# Design review: an antibody Fv against ribosome-binding factor A

The binder covers a broad surface of ribosome-binding factor A from Bacillota: an N-terminal helix, exposed β-strands with their adjoining loops, and a hydrophobic stretch of the C-terminal helix.

Target sequence: MSIKQERLNQIIFKEVSEIIQFSLKDPNIGFVTITDVQVTNDYSYATIYVSFLGKQERNEAGIKALNHGKGFIRSELAKKLTIRKVPELLFKLDETLTKSRKIDAILQEIKKDDK

Starting Fv: VH: QVQLVQSGAEVKKPGASVKVSCKASGYTIELYAMHWVRQAPGQGLEWMGTILPFIGKANYAQKFQGRVSMTRDTSTSTVYMELSSLRYEDTAVYYCARGTGPGFYVGSSTGRRRLDYWGQGTLVTVSS VL: QSVLTQPASVSGSPGQSITISCTGTSSDIGFFDSVSWYQQHPGKAPKLMIYEVSKRPSGVSSRFSGSKSGNTASLTISGLQAEDEADYYCFSMRGIFTFVFGGGTKLTVL

Backbone model:
């Protein structure tokens, strides 16, 4: 991976996190963590790996919601980038990770904090 | 009443391993990151790595790749740092510190980037 | 792997203002707005003083302020007091879940 690709991965990580958190107004996404970003050598595509706080059905709904909104996210990203070609975005679940067994208790805690 | 309580001081020989625990209370550890930071005598703070307790993913400083392992047990709200192949220069106080993970809830102000609560530190001495 | 560059020491007299610099690169300080500052008295765990470049947590004196320009962050302590004598560290994101401390600055109050 080139230094330029690595730099773009970090830019996408930062900017997409902020866009999802503050600009994408879709509560169906839930609690999300970006775990990795991989842009192709020609900068045509960026795969954004994510994990959600939830059970399998919730996680699948979250990834569908993110991919449904990827056009909006890419448009917002384009406003912040100075490069001529903004990659197409693809959100994928990071399926290699072991998740907490306390999912229900955590979701209850979030609902109280969210009011 | 967020509190991070670490395991006690340890004396180890060169080549051994040490595993330091950090038990959290007063908050839900899955919603935050946990960092490990060490400080050798008379030296500055050195970031060793970060674990996300919800998903068990850890990222390590390059210096420690291959020698450090960070794990967690969410049922006991405890995170662990294990450092192997110990050398004399690994003599240090090891801290756990709660940080903001990159996880966030859409529309929330969570995720403020800081190390706001620190454990008391664990002295690890490597001597023959 | 390089640490963020801080001066090894700074000094000032009571009532003066001092500034501690923290210089990184366009990949850490110049890119992320994540700089935080920690005060450490001898034998104690570090204490958070400033986060996200310029924000001050509850309970931290308004004499402490932070800023950045380009690749350099700054901690300013106005109205210097004896209890401000301590070591100070900057801390920043450097990548996806990767971080770095500055080398530390010993502040002496004369």
């Amino acid at each position: 991976m080139s230094i330029k690709q690595e730099r773009l991965n970090q830019i996408i990580f930062k900017e997409v996190s902020e866009i999802i958190q503050f600009s994408l107004k879709d509560p169906n996404i839930g609690f999300v963590t970006i775990t990795d970003v991989q842009v192709t050598n020609d900068y045509s595509y960026a795969t954004i790996y994510v994990s959600f706080l939830g059970k399998q059905e919730r996680n699948e709904a979250g990834i569908k919601a993110l991919n449904h909104g990827k056009g909006f996210i890419r448009s917002e990203l384009a406003k912040k980038l100075t490069i001529r070609k903004v990659p197409e975005l693809l959100f994928k679940l990071d399926e290699t990770l072991t998740k907490s067994r306390k999912i229900d208790a955590i979701l209850q805690e979030i609902k109280k904090d969210d009011k | 009443q967020v509190q991070l309580v670490q395991s006690g001081a340890e004396v180890k020989k060169p080549g051994a391993s040490v595993k330091v625990s950090c038990k959290a209370s007063g908050y839900t550890i899955e919603l935050y990151a946990m960092h490990w930071v060490r400080q050798a005598p008379g030296q500055g703070l050195e970031w060793m790595g970060t674990i996300l307790p919800f998903i068990g993913k850890a990222n390590y400083a390059q210096k420690f790749q291959g020698r450090v392992s960070m794990t967690r047990d969410t049922s006991t709200s405890t995170v662990y740092m294990e450092l192997s192949s110990l050398r004399y220069e690994d003599t240090a106080v090891y801290y756990c510190a709660r940080g903001t993970g990159p996880g966030f809830y859409v529309g929330s102000s969570t995720g403020r980037r800081r190390l706001d609560y620190w454990g008391q530190g664990t002295l690890v001495t490597v001597s023959s | 792997q390089s640490v963020l560059t801080q001066p090894a020491s700074v000094s000032g007299s009571p009532g003066q203002s001092i500034t501690i610099s923290c210089t990184g690169t366009s990949s850490d300080i110049g890119f992320f707005d994540s700089v935080s500052w920690y005060q450490q008295h001898p034998g104690k765990a570090p204490k958070l003083m400033i986060y996200e470049v310029s924000k001050r947590p509850s309970g931290v004196s308004s004499r402490f302020s932070g800023s950045k320009s380009g690749n350099t962050a700054s901690l300013t302590i106005s109205g210097l007091q004896a209890e401000d004598e301590a070591d100070y560290y900057c801390f920043s994101m450097r990548g996806i879940f990767t971080f770095v401390f500055g080398g530390g600055t010993k502040l002496t109050v004369l």

All structures and effects on binding here are computed, so they are plausible estimates rather than measurements. Numbering is sequential along each chain. Binder residues are marked heavy or light, and unmarked residues belong to the target. Each mutant is built from and compared with the parent sequence, the best design so far.

## The central strands and flanking helices

The first mutant is heavy p.Leu31Asp/p.Pro102Arg. Heavy Leu31 rests against Ile106 and Ile110, and heavy Pro102 against Thr33. The mutant ranks worse and yields no reliable pose. Placing charges at these packing sites may be costly, though the two effects cannot be separated.

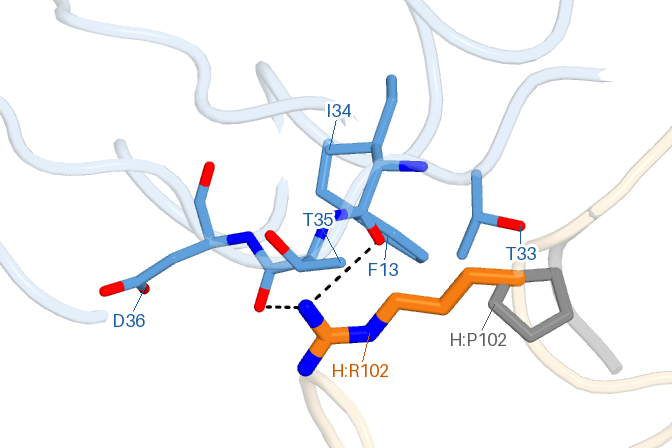
Heavy p.Pro102Arg near Phe13, Thr33 and Thr35, with the old side chain gray, the new one orange and target residues blue. Dashes in these pictures mark polar contacts in a single prediction; the description keeps to bonds found in a majority of the models.

Heavy p.Phe104Gly / light p.Phe32Glu replaces two aromatics. Heavy Phe104 contacts Ser17, Ile20, Gln21 and Val32 and pairs with the Val32 backbone, while light Phe32 lies against Lys14. Predicted binding is weaker. The pose is uncertain, but lost aromatic packing is a plausible cause.

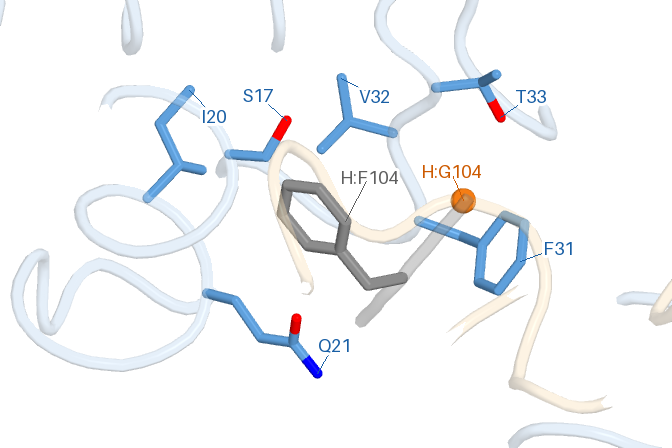
Heavy p.Phe104Gly, laid onto the earlier pose, near Ser17, Ile20, Gln21 and Val32.

Heavy p.Gly111Arg alters a CDR-H3 position with no stable target contact. It is superior by the score and is carried forward. The arginine only grazes Gln21, and heavy Ile55 gains contact with Ser51, neither of which clearly explains the gain.

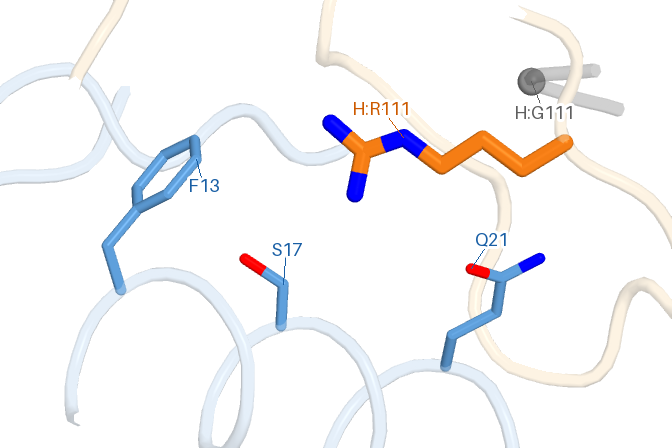
Heavy p.Gly111Arg near Phe13, Ser17 and Gln21.

Light p.Phe97Tyr adds a hydroxyl to a CDR-L3 ring that touches Thr35. It ranks about the same and is not kept. The tyrosine contacts Phe13 and Thr35 and hydrogen-bonds to the Ile34 backbone, perhaps only repaying the cost of removing its hydroxyl from water.

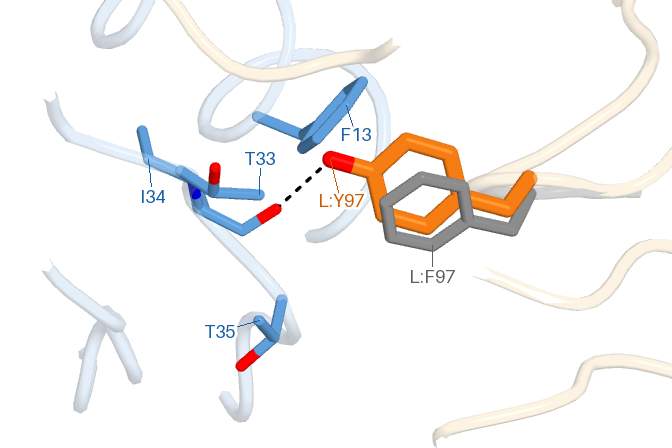
Light p.Phe97Tyr near Phe13, Ile34 and Thr35.

## The strands and their adjoining loops

Heavy p.Val106Gln changes a CDR-H3 residue that lies against Ile29 and shares a backbone hydrogen bond with Gly30. The mutant ranks worse. Glutamine bonds instead to the backbones of Leu24 and Asp26, apparently a poor exchange for the original fit.

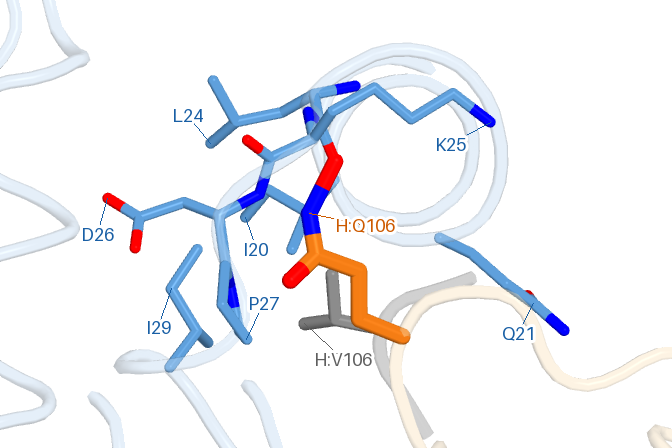
Heavy p.Val106Gln near Leu24, Asp26 and Ile29.

In heavy p.Ile55Thr/p.Arg111Leu, the outgoing CDR-H2 isoleucine touches Ser51 and Leu97, and the arginine skims Gln21. The result is inferior by the score, with no dependable pose. A smaller, polar residue may suit Leu97 poorly, but losing the arginine could also matter.

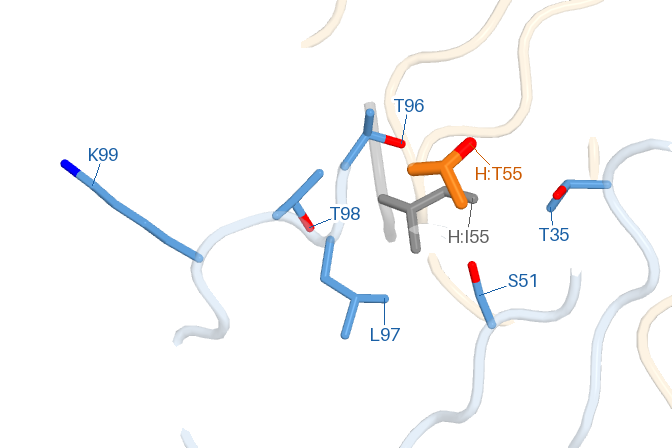
Heavy p.Ile55Thr near Thr35, Ser51 and Leu97.

Heavy p.Gly103Phe adds a side chain where CDR-H3 only brushes Phe31, Val32 and Thr33. Predicted binding is far stronger, and the mutation joins the parent sequence. The ring settles against all three, plus Ser51, Phe52 and Leu53. It probably fills a largely hydrophobic space across the strands that glycine leaves empty.

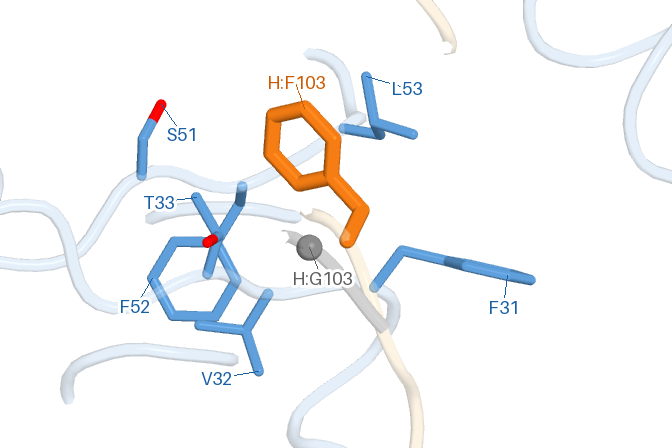
Heavy p.Gly103Phe near Phe31, Val32, Thr33, Ser51, Phe52 and Leu53.

## The N-terminal helix and neighbouring surface

Heavy p.Pro102Ala / light p.Phe31Arg replaces a proline whose backbone bonds to Thr33 and a CDR-L1 ring lying on Gln10, Ile11 and Lys14. It ranks worse. The Thr33 bond survives, but the pose shifts, and light Arg31 forms a salt bridge with Glu18 while approaching the like charge of Lys80. Lost helix packing and repulsion may outweigh the bridge, and the alanine may contribute too.

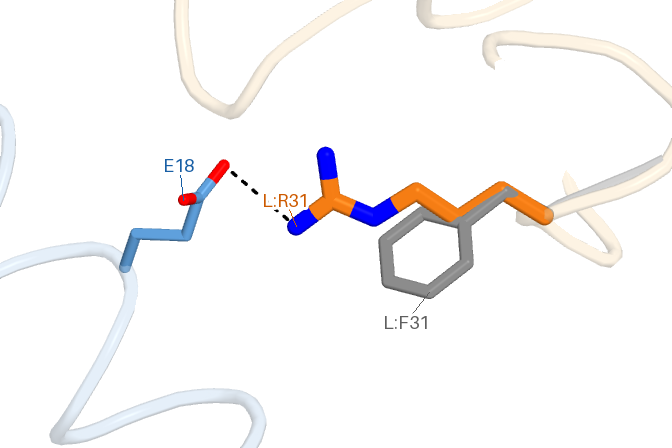
Light p.Phe31Arg near Glu18, with the old binder laid onto the new pose.

Next comes heavy p.Val106Pro/p.Arg114Glu / light p.Phe31Tyr. Heavy Val106 now touches Lys25, Asp26 and Ile29, heavy Arg114 has no stable contact, and light Phe31 lies on Gln10, Ile11 and Lys14. The mutant ranks better and becomes the parent sequence. Light Tyr31 keeps that packing, reaches Arg7 and hydrogen-bonds to Glu15. Heavy Pro106 retains the valine's contacts, while heavy Glu114 makes no lasting contact. The added bond or a stiffer loop could help, but no mutation can be credited individually.

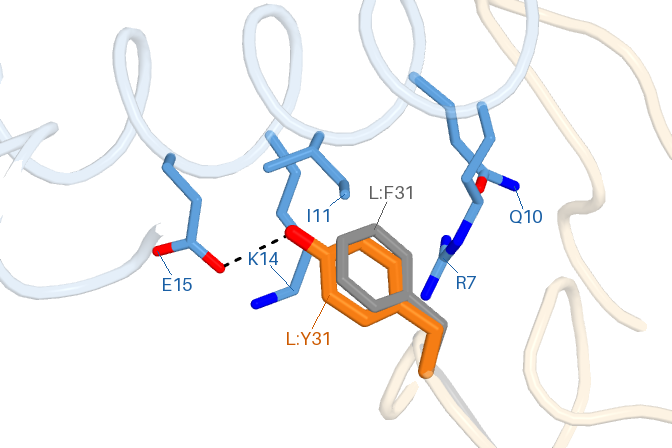
Light p.Phe31Tyr near Arg7, Gln10, Ile11, Lys14 and Glu15.

Heavy p.Pro102Gly / light p.Phe97Thr changes the proline bonded to Thr33 and a ring now resting on Phe13. Predicted binding is far weaker. Glycine keeps the backbone bond, but threonine leaves Phe13 and scarcely reaches Thr35. Extra loop flexibility and lost aromatic packing are both plausible causes.

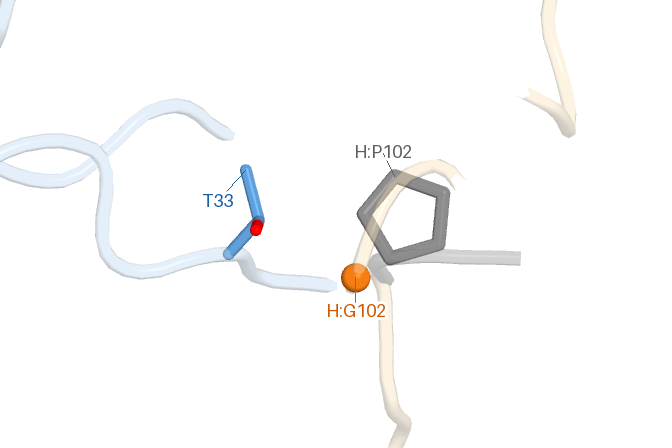
Heavy p.Pro102Gly beside Thr33.

Heavy p.Ile55Asn/p.Pro106Val / light p.Phe97Tyr spans three sites: the isoleucine touches Ser51 and Leu97, the proline Lys25, Asp26 and Ile29, and the phenylalanine Phe13. This mutant is far inferior by the score. Heavy Asn55 merely grazes Thr35 and Thr96, heavy Val106 contacts Leu24 and Ile29, and light Tyr97 keeps Phe13 while bonding to Thr33. Since the tyrosine alone is neutral in an earlier background, suspicion falls on the heavy mutations, particularly the lost Leu97 packing.

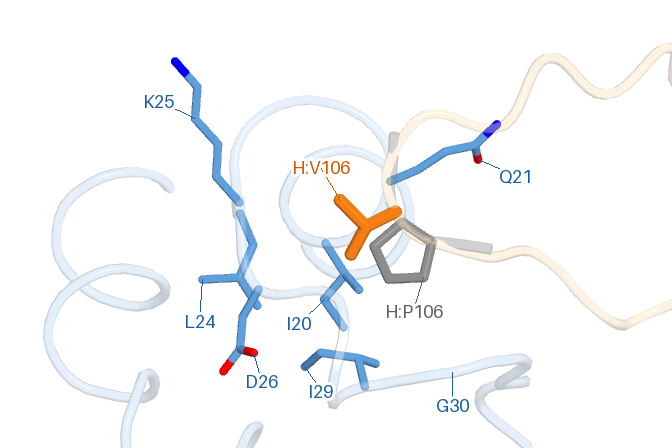
Heavy p.Pro106Val near Leu24, Lys25, Asp26 and Ile29.

## The C-terminal segment and central surface

Heavy p.Ile55Leu/p.Ser108Arg alters the isoleucine on Ser51 and Leu97 and a serine whose backbone bonds to Gln21. Predicted binding is stronger, and both mutations are carried forward. Heavy Leu55 lies against Leu97 and Lys99 and pairs with the Thr98 backbone. Heavy Arg108 keeps the Gln21 bond and adds a salt bridge to Asp114. Either the reshaped packing or the charge pair could account for the gain.

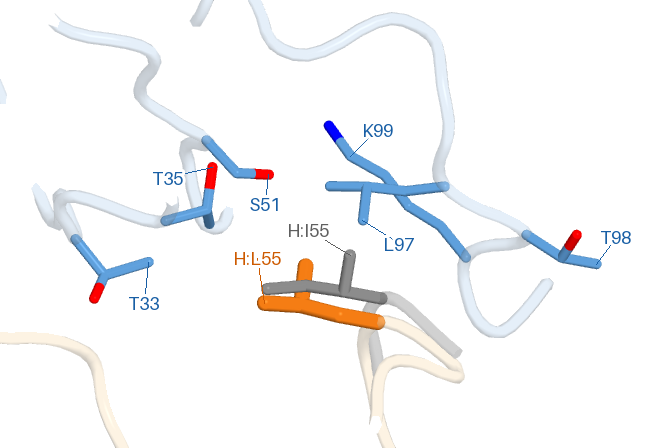
Heavy p.Ile55Leu near Ser51, Leu97, Thr98 and Lys99.

Heavy p.Arg108Ala / light p.Ile96Phe replaces the arginine linking Gln21 and Asp114 and an isoleucine touching Phe13. It ranks far worse. Light Phe96 spreads over Phe13, Ile34, Thr35 and Asp36, but alanine loses both polar links, and heavy Leu55 loses its Thr98 bond. Those losses may dominate, or the larger ring may displace the binder.

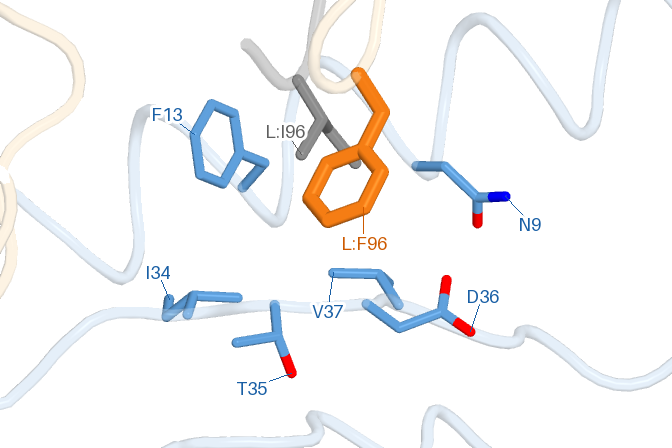
Light p.Ile96Phe near Phe13, Ile34, Thr35 and Asp36.

Heavy p.Tyr105Gly removes a ring covering Pro27, Gly30 and Phe31. The mutant is inferior by the score. Glycine makes only glancing contacts, and heavy Arg108 loses its Gln21 bond, suggesting that the tyrosine both buries surface and helps position CDR-H3.

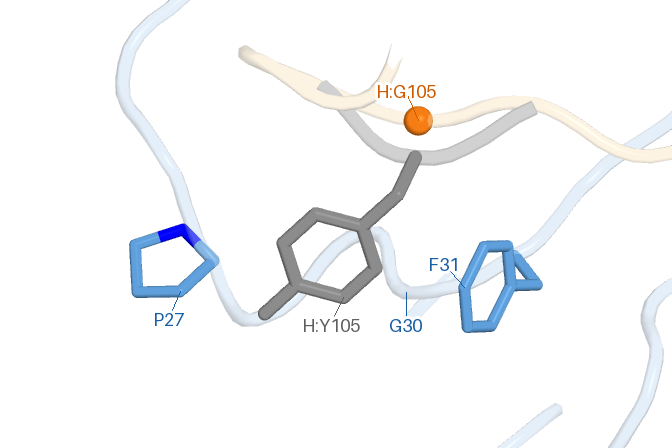
Heavy p.Tyr105Gly near Pro27, Gly30 and Phe31.

Heavy p.Phe103Tyr / light p.Ile96Leu modifies the ring on Phe31, Val32, Thr33, Phe52 and Leu53, along with the isoleucine on Phe13. Predicted binding is far weaker. Heavy Tyr103 loses that packing and makes only a backbone bond to Thr33, while light Leu96 touches Phe13, Thr35 and Asp36. The strand site may not accommodate a hydroxyl, although the leucine could share responsibility.

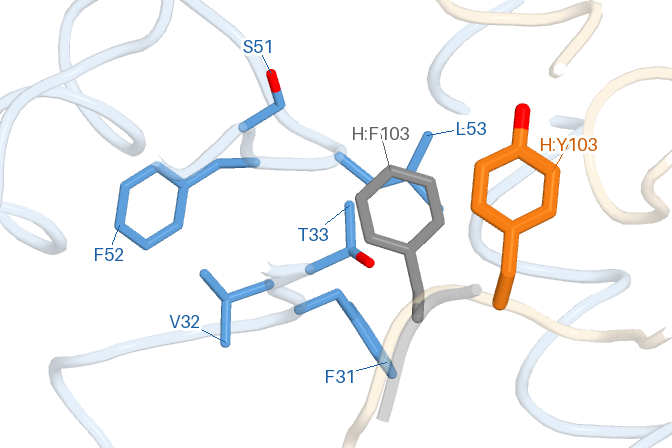
Heavy p.Phe103Tyr near Phe31, Thr33, Phe52 and Leu53.

In heavy p.Phe54Leu/p.Phe103Leu/p.Arg108Ser, the outgoing heavy Phe54 touches Leu53, Lys99, Ser100, Ile103 and Ile106 and pairs with the Ser100 backbone. Heavy Phe103 covers the strands, and heavy Arg108 links Gln21 and Asp114. The mutant ranks far worse. Heavy Leu54 contacts only Leu97, heavy Leu103 loses Thr33 and Phe52, and the serine makes neither polar link. The smaller side chains probably underfill their sites, though their separate costs are unknown.

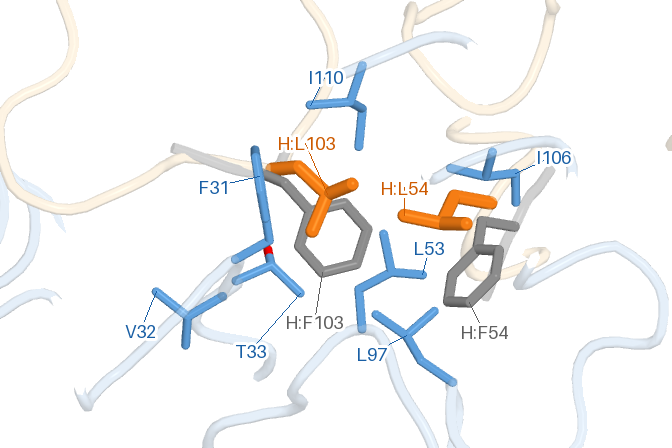
Heavy p.Phe54Leu/p.Phe103Leu near Phe31, Val32, Leu53, Leu97 and Ile106.

## The whole interface

The best design carries heavy p.Ile55Leu/p.Gly103Phe/p.Val106Pro/p.Ser108Arg/p.Gly111Arg/p.Arg114Glu and light p.Phe31Tyr. It ranks far better than the start, and its interface is predicted with confidence.

Final Fv: VH: QVQLVQSGAEVKKPGASVKVSCKASGYTIELYAMHWVRQAPGQGLEWMGTILPFLGKANYAQKFQGRVSMTRDTSTSTVYMELSSLRYEDTAVYYCARGTGPFFYPGRSTRRRELDYWGQGTLVTVSS VL: QSVLTQPASVSGSPGQSITISCTGTSSDIGYFDSVSWYQQHPGKAPKLMIYEVSKRPSGVSSRFSGSKSGNTASLTISGLQAEDEADYYCFSMRGIFTFVFGGGTKLTVL

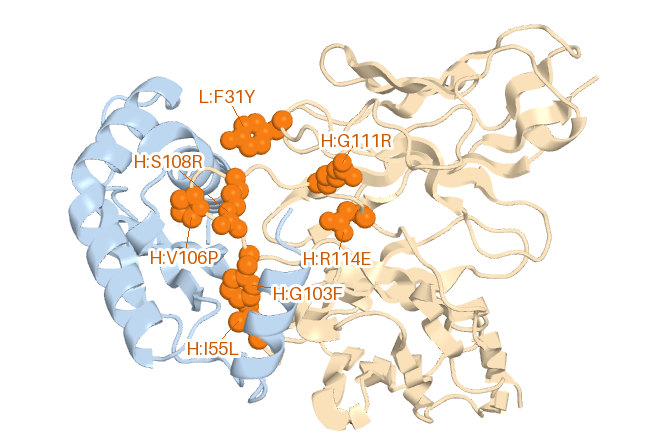
The final complex, with the target pale blue, the binder pale orange and side chains that differ from the start as orange spheres.

The predictions favor an aromatic CDR-H3 core: heavy Phe103 across the strands, heavy Phe104 between Val32 and the N-terminal helix, and heavy Tyr105 over the Pro27 to Phe31 loop. Single mutations support heavy Phe103 and heavy Tyr105, as well as heavy Arg111, whose role remains unexplained.

Around this core the evidence comes mostly from combined mutations. It favors hydrophobic heavy Phe54 and heavy Leu55 at the C-terminal segment, prolines at heavy 102 and 106, and a positive charge at heavy 108 facing Asp114. Along the N-terminal helix, it favors aromatics at light 31 and 97 and isoleucine at light 96.

The predictions discourage shrinking the aromatics, putting charged or small polar residues on hydrophobic patches and, less certainly, adding a hydroxyl at heavy 103. New hydrogen bonds and salt bridges are best sought where they leave the existing packing intact.